The starting design was an 83-residue minibinder that lay with its first helix along a phage tail assembly protein from Rhizobium.

Target sequence: MDSSSLPAWATITYPLIFPVGDLTTLTFSEPNGEALEAIDELGIEEGKTPSVRQTMGLISALSGVPVETIRKFNQRDIKGAANALVPLVTGEPETSASP

Starting binder sequence: MSMLRLAKIIAIILIWLNLQFIKMDRAAEVGEEKAKEIEKELEEIAQSMQKYFNKKLDEAEEKGESYREVFKELGEALEKLAQ

The predicted pose of the binder on its target:
Amino acid sequence: MDSSSLPAWATITYPLIFPVGDLTTLTFSEPNGEALEAIDELGIEEGKTPSVRQTMGLISALSGVPVETIRKFNQRDIKGAANALVPLVTGEPETSASP
Amino acid sequence: MSMLRLAKIIAIILIWLNLQFIKMDRAAEVGEEKAKEIEKELEEIAQSMQKYFNKKLDEAEEKGESYREVFKELGEALEKLAQ
Repeated sequence: MDSSSLPAWATITYPLIFPVGDLTTLTFSEPNGEALEAIDELGIEEGKTPSVRQTMGLISALSGVPVETIRKFNQRDIKGAANALVPLVTGEPETSASP
Repeated sequence: MSMLRLAKIIAIILIWLNLQFIKMDRAAEVGEEKAKEIEKELEEIAQSMQKYFNKKLDEAEEKGESYREVFKELGEALEKLAQ
């Protein structure tokens, strides 16, 4: 099964508690190459404390929303958006025997 | 970038965001001076959590298991820490 680029769980919506302009929801999806580059550029490393800028950058890369807009989010929406990312990595089928 | 690395990034972010909220709640509850006294302890806990959950994600990957149980355990740990 090699066509798992966009399974049903790869698109997550998160409704903002405090909308910013016309933006009322975030849509997170599996990152494309441009998004992967953006995430790499953030410099988030194992064993190091991430900055708020790195956090906003991750949300931006996975939602397609500019970081300038993310900077306007209420902190509760930053936390909620980060929690909403979890299904992107946990929703994959458990396929320990799948070649 | 791999799904394992993305999972580790998300776990790290969740840990530190939750700690920021815990620090804010403690400052409102006990005052900023006492909150500063526990700040170092909270940071040490967060670093220990990062290490522990990164290892758990590595283990799940090696076993071919979903990351779901790891993130469930992480959520429970963060809820307990917030108490």

Binder helix 1 supplied most of the contacts. Its M3, L6, A7 and I10 gathered around target V89, joined by Y67 and F71 from helix 3. Binder I9, I12, I13 and W16 lined the target loop running from I44 to P50, where binder K8 formed a salt bridge with target E46. All structures and outcomes described here came from computation, and none from measurement. Swaps always refer to binder residues, and each step was compared with the reference, the best design up to that point.

Step 1 was M24→S + S66→H. M24 had rested against target Q75, while S66, in a loop, had hydrogen-bonded to the backbone of target T90. Predicted binding was essentially unchanged, and the reference stayed. S24 had no consistent partner and H66 only grazed T90, while binder Q50 met target E46. Neither original contact appeared essential.

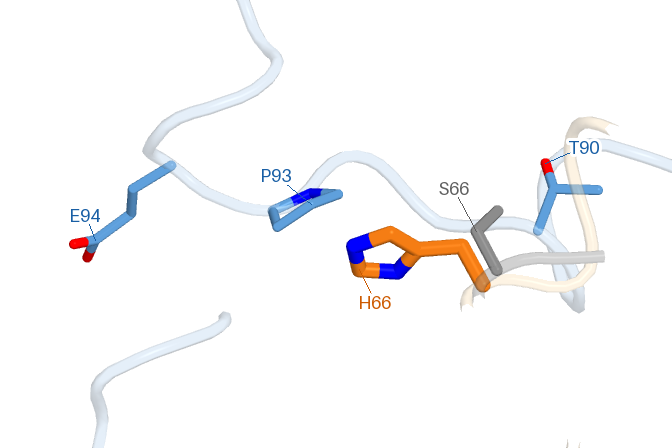
S66→H near target T90, P93 and E94, with the old side chain in gray, the new one in orange and target residues in blue. In every panel, a dashed line is a polar contact in that particular model; the text goes by what most predictions agree on, which may be fewer bonds.

Step 2, K8→I + I9→T, changed the lysine paired with target E46 and the isoleucine lying against target I44 and L58. Predicted binding was far weaker, and the variant was dropped. It could not be placed reliably on the target, so its contacts were unknown. Removing the positive charge, putting a hydroxyl into a hydrophobic patch, or both could have been responsible.

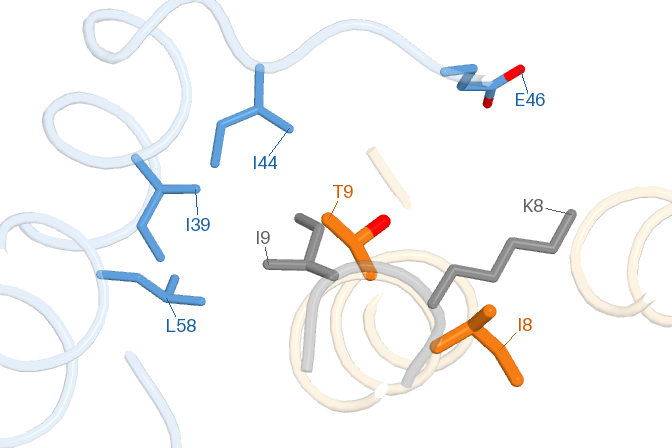
K8→I + I9→T with target I39, I44, E46 and L58.

In step 3, E29→K + Q47→K placed lysines at a helix 1 position with no regular target contact and at a helix 2 position that brushed target T49. The pair was predicted to be tolerated but was not adopted. Neither lysine engaged the target, which probably explained why the added positive charge mattered little.

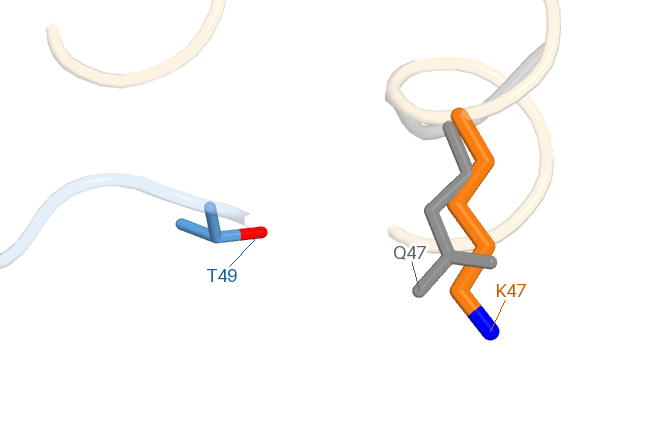
Q47→K beside target T49.

Step 4 introduced L6→P + R68→L. L6 had leaned on target V89, and R68 in helix 3 had just reached target T90. The modelled interface deteriorated, so the reference stood. P6 met target L36 instead, and L68 settled against T90. Nearby contacts rearranged, with binder R5 gaining a salt bridge to target D40 and binder M1 losing target I39. Proline lacks a backbone hydrogen-bond donor and may have distorted the start of helix 1, although its effect was not isolated.

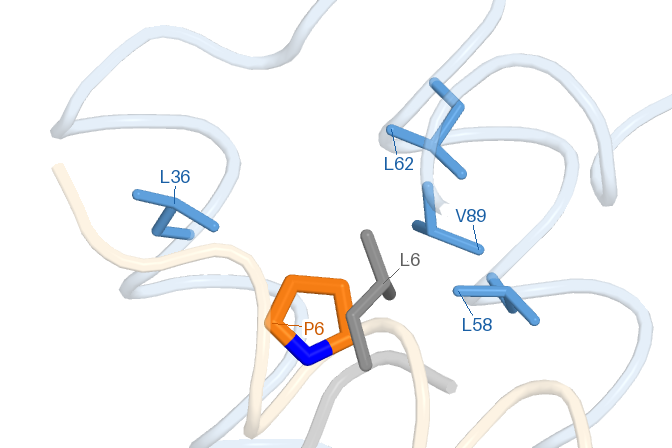
L6→P among target L36, L58, L62 and V89.

Step 5, I13→V + L14→V, shortened neighbouring side chains in helix 1. I13 had touched target P50 and T55, and L14 had touched target A82 and N83. Predicted binding stayed about level, leaving the reference in place. V13 kept its partners and added target L58, whereas V14 made only glancing contact. Binder I10 gained target V86, and the hydrogen bond from binder N18 moved from target K79 to N83. Gains and losses seemed to balance.

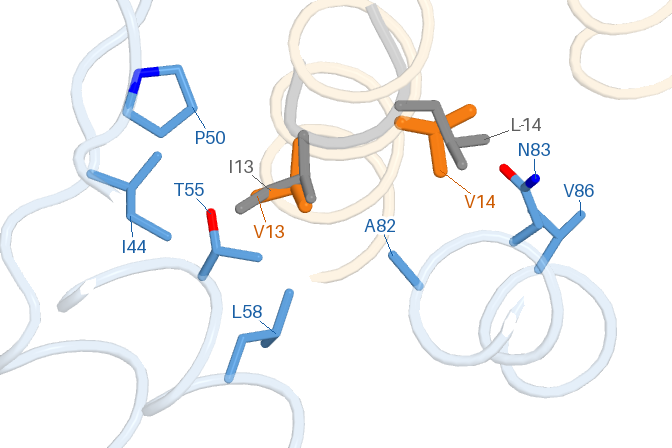
I13→V + L14→V with target P50, T55, L58, A82, N83 and V86.

Step 6 combined I10→A + F21→Y. I10 had sat against target L85 and V89, and F21 across target Q75, R76 and K79. The variant was expected to be a weaker binder and was set aside. A10 retained only V89 and Y21 only K79, while binder A7 and Y67 lost target V89 despite gains elsewhere. Alanine plausibly left the hydrophobic cluster underfilled, though the tyrosine may also have contributed.

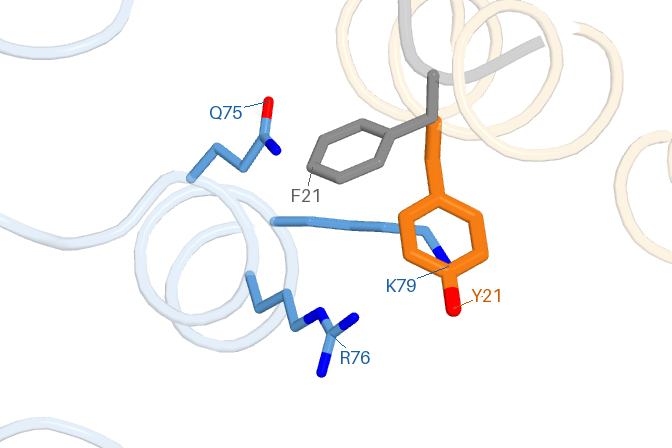
F21→Y facing target Q75, R76 and K79.

In step 7, F21→R + N54→T changed the same phenylalanine along with a helix 2 asparagine at the fringe of target E46. The modelled interface was comparable to that of the reference, which was retained. R21 merely skimmed target Q75, while T54 made firmer contact with E46. Either the aromatic contacts were dispensable or the gain at position 54 offset their loss.

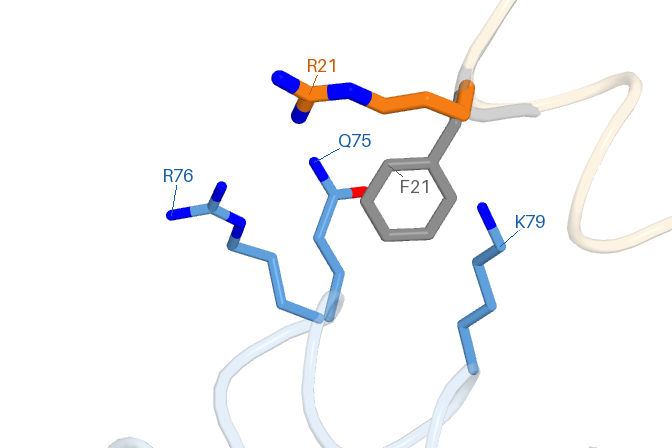
F21→R alongside target Q75, R76 and K79.

Step 8, A7→I + F21→W, enlarged both the alanine next to target V89 and the ring spanning target Q75, R76 and K79. The swaps were predicted to be damaging and were discarded. I7 still met V89, and W21 kept R76 and K79. However, binder L6 and Y67 lost V89, binder S66 lost its hydrogen bond, and binder M3 and L6 reached target W9. This pattern suggested that bulk at position 7 pushed its neighbours away from V89, although a cost from the new tryptophan could not be excluded.

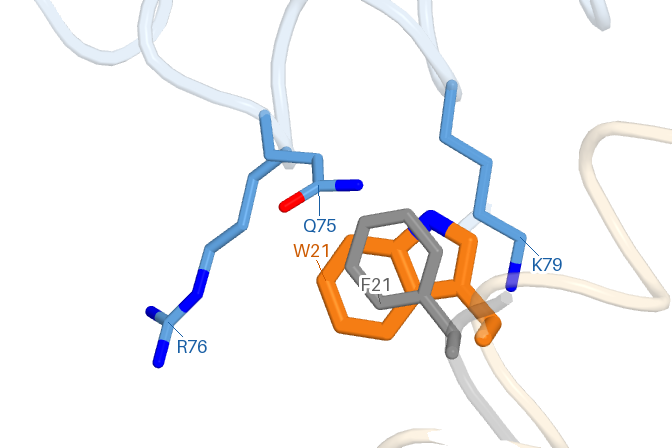
F21→W with target Q75, R76 and K79.

Step 9 was W16→H + N54→I. W16 had covered target T49 and P50, and N54 had lightly touched target E46. The modelled interface improved, and this design became the reference. H16 held the same partners with a smaller, more polar ring, and I54 rested against E46, presumably along the nonpolar part of that side chain. Either swap could have improved the fit around the target loop.

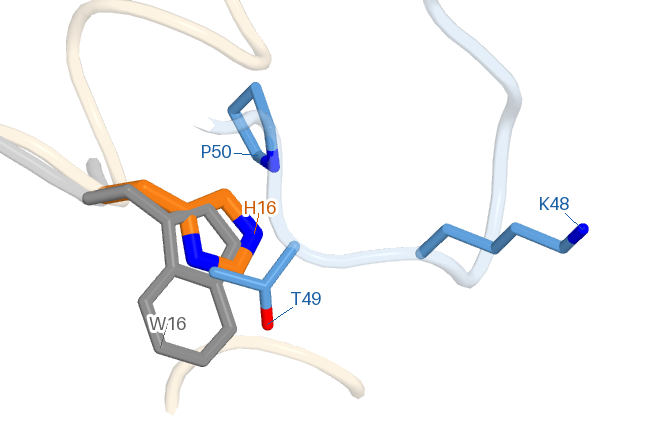
W16→H beside target K48, T49 and P50.

Step 10 applied I13→V + L17→V. In the new reference, I13 contacted target I44, P50, T55 and L58, and L17 contacted target T55 and I78. Predicted binding was stronger, and both valines were carried forward. V13 kept T55 and L58, while V17 switched to target K79 and A82. Binder N18 gained a hydrogen bond to target N83, and binder L14 lost A82. Shorter side chains may have let the helix seat more comfortably. Since I13→V had been part of a neutral pair in step 5, the benefit probably depended on V17 or on the surrounding sequence.

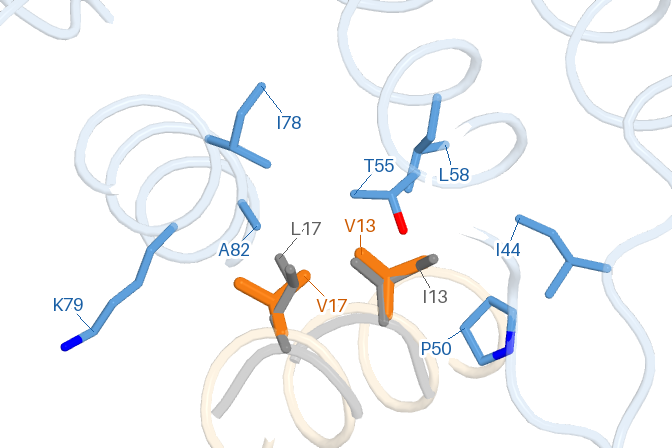
I13→V + L17→V with target P50, T55, L58, I78, K79 and A82.

In step 11, L14→V + K72→R altered a leucine touching target N83 and a helix 3 lysine with no lasting target contact. The combination was predicted to be advantageous and became the reference. V14 only brushed target A82, N83 and V86, and R72 found no partner, but binder I10 gained V86 and binder V13 gained target P50. The I10 contact had also accompanied L14→V in step 5, without a net benefit. Trimming position 14 may therefore have made room for neighbours in a way that paid off only in this background, though a role for R72 remained possible.

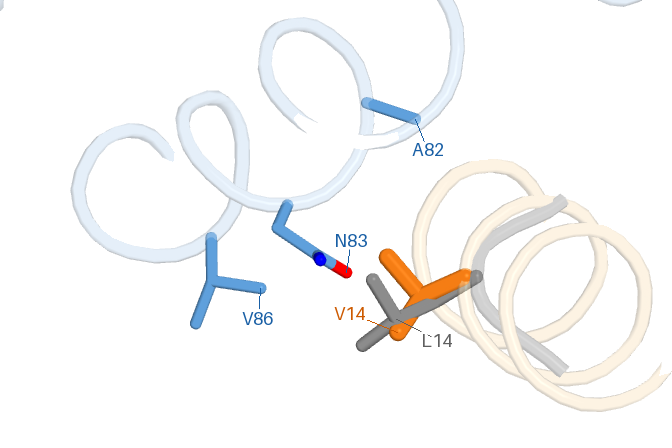
L14→V near target A82, N83 and V86.

Step 12 introduced I12→W + Q47→E. I12 had nestled among target I44, E46 and P50, and Q47 by then hydrogen-bonded to target T49. The result was expected to be a much weaker binder and was not kept. W12 preserved the isoleucine's contacts and added target E45, but E47 disengaged. Binder E43 also lost its hydrogen bond to T49, and binder Q50 lost its hold on target G47. The large indole may have wedged the loop away from helix 2, or the new carboxylate may have been unfavorable near binder E43 and the loop's glutamates.

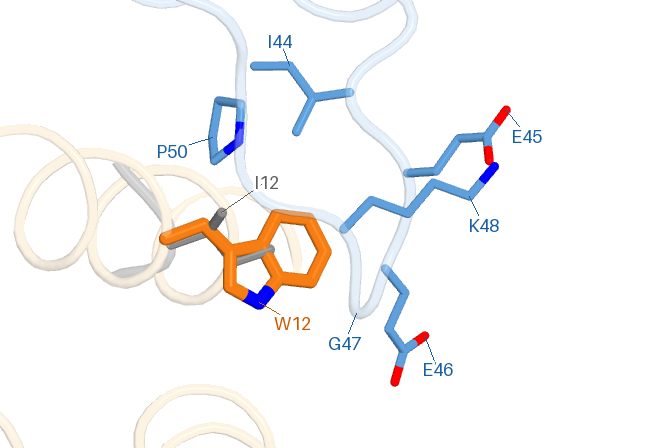
I12→W with target I44, E45, E46, G47, K48 and P50.

Step 13, R5→V + E43→H, replaced side chains that hydrogen-bonded to the target, R5 to the backbone of I44 and E43 to T49. There was no appreciable change in predicted binding, and the reference stayed. V5 had no stable partner, H43 hardly reached T49, and binder V17 lost target A82. Both hydrogen bonds seemed expendable, perhaps because water could replace them. Loss of the E43 bond alone was thus unlikely to explain step 12.

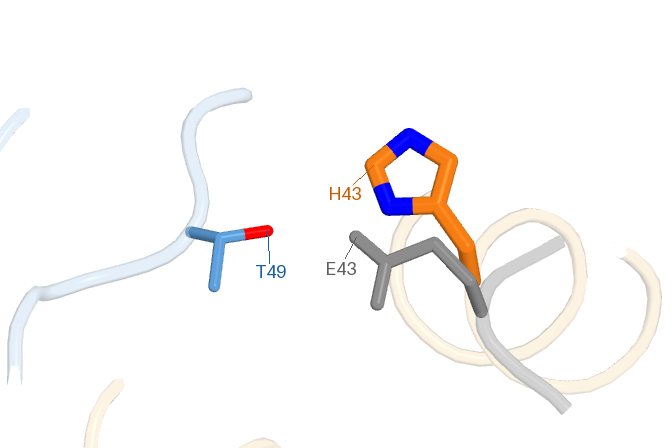
E43→H next to target T49.

Step 14 was M1→L + H16→W. M1 had lain against target L36, I39 and D40, and H16 against target T49 and P50. Predicted binding weakened, and neither swap was retained. L1 lost D40. W16 kept the histidine's partners, yet binder E43 and Q47 no longer bonded to T49, and binder Q50 lost its packing against target G47. The restored tryptophan may have hindered the approach of helix 2, consistent with step 9, although neither step changed position 16 alone.

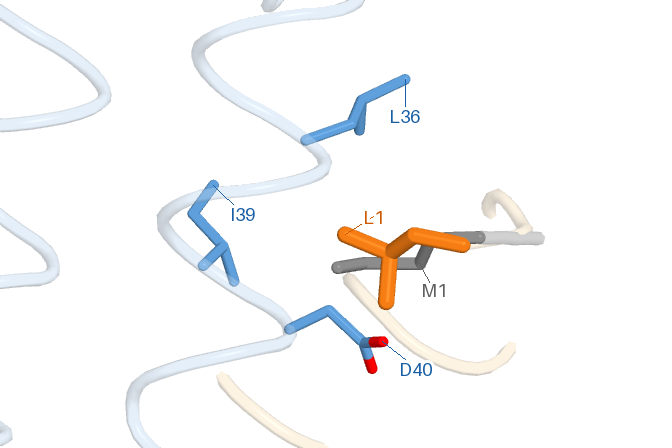
M1→L beside target L36, I39 and D40.

In step 15, K8→T + H16→F changed the salt-bridge partner of target E46 and the histidine over target T49 and P50. The modelled interface deteriorated, and the reference was kept. T8 touched E46 without pairing with its charge, and F16 maintained the ring contacts. Binder V13 lost target P50, while binder Q50 lost packing against target G47 and its bond to the backbone of target K48. The missing charge offered an explanation shared with step 2, and the more hydrophobic ring one shared with step 14.

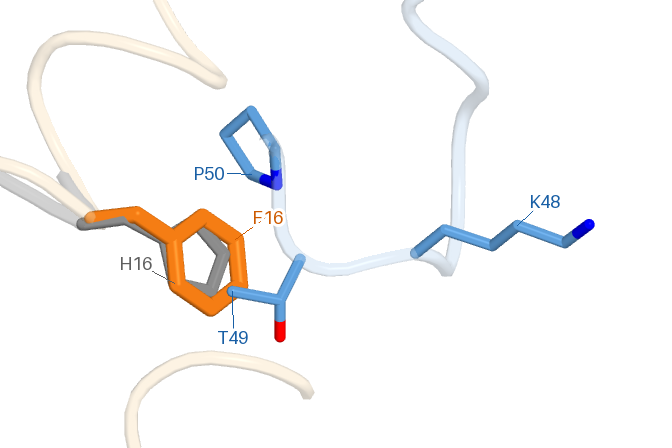
H16→F with target K48, T49 and P50.

Step 16 combined A7→I + I12→H. A7 had adjoined target V89, and I12 had contacted target I44, E46 and P50. This pair was predicted to be damaging and was dropped. The binder shifted, bringing its I7 and M3 against target P7 and W9 in place of V89. H12 kept P50 and hydrogen-bonded to the backbone of target E45 and K48, while binder R5 traded target I44 for D40. As in step 8, isoleucine at position 7 may have crowded the V89 cluster, but the polar histidine could also have moved the helix.

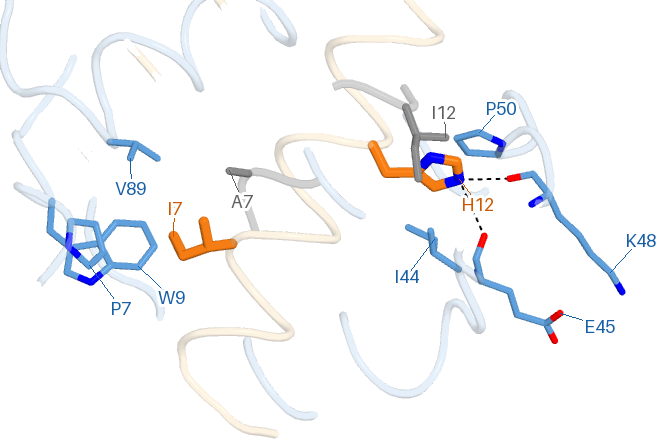
A7→I + I12→H with target P7, W9, E45, K48, P50 and V89.

The best design overall was the reference from step 11, carrying I13→V + L14→V + W16→H + L17→V + N54→I + K72→R. Its interface was modelled with confidence, and its predicted binding was far stronger than that of the starting design.

Final binder sequence: MSMLRLAKIIAIVVIHVNLQFIKMDRAAEVGEEKAKEIEKELEEIAQSMQKYFIKKLDEAEEKGESYREVFRELGEALEKLAQ

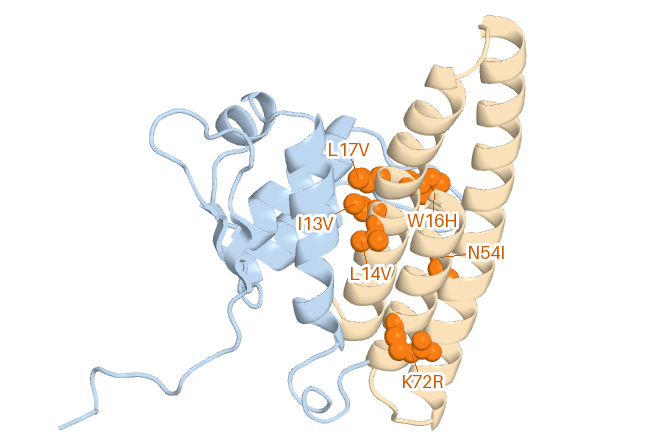
The final complex, with the target in pale blue, the binder in pale orange and side chains that differ from the start as orange spheres.

Against this target, the predictions favored a hydrophobic helix face with carefully sized side chains. Binder M3, L6, a small A7 and a full-sized I10 surrounded target V89 together with Y67 and F71, while binder I9 and I12 supplied aliphatic contacts around target I44. Compact valines were favored in combination at binder positions 13, 14 and 17, with N18 bonding to target N83. The target loop from I44 to P50 was best matched by a positive K8, a modest polar ring at H16, a nonpolar I54, and hydrogen bonds from Q47 and Q50 in helix 2. Binder positions 5, 24, 29, 43 and 66 tolerated the swaps tried. Because swaps came in pairs, individual preferences remained inferences, but the predictions disfavored designs with proline at binder position 6, extra bulk at 7, no charge at 8, a polar residue at 9, alanine at 10, tryptophan or histidine at 12, a large hydrophobic ring at 16, or glutamate at 47.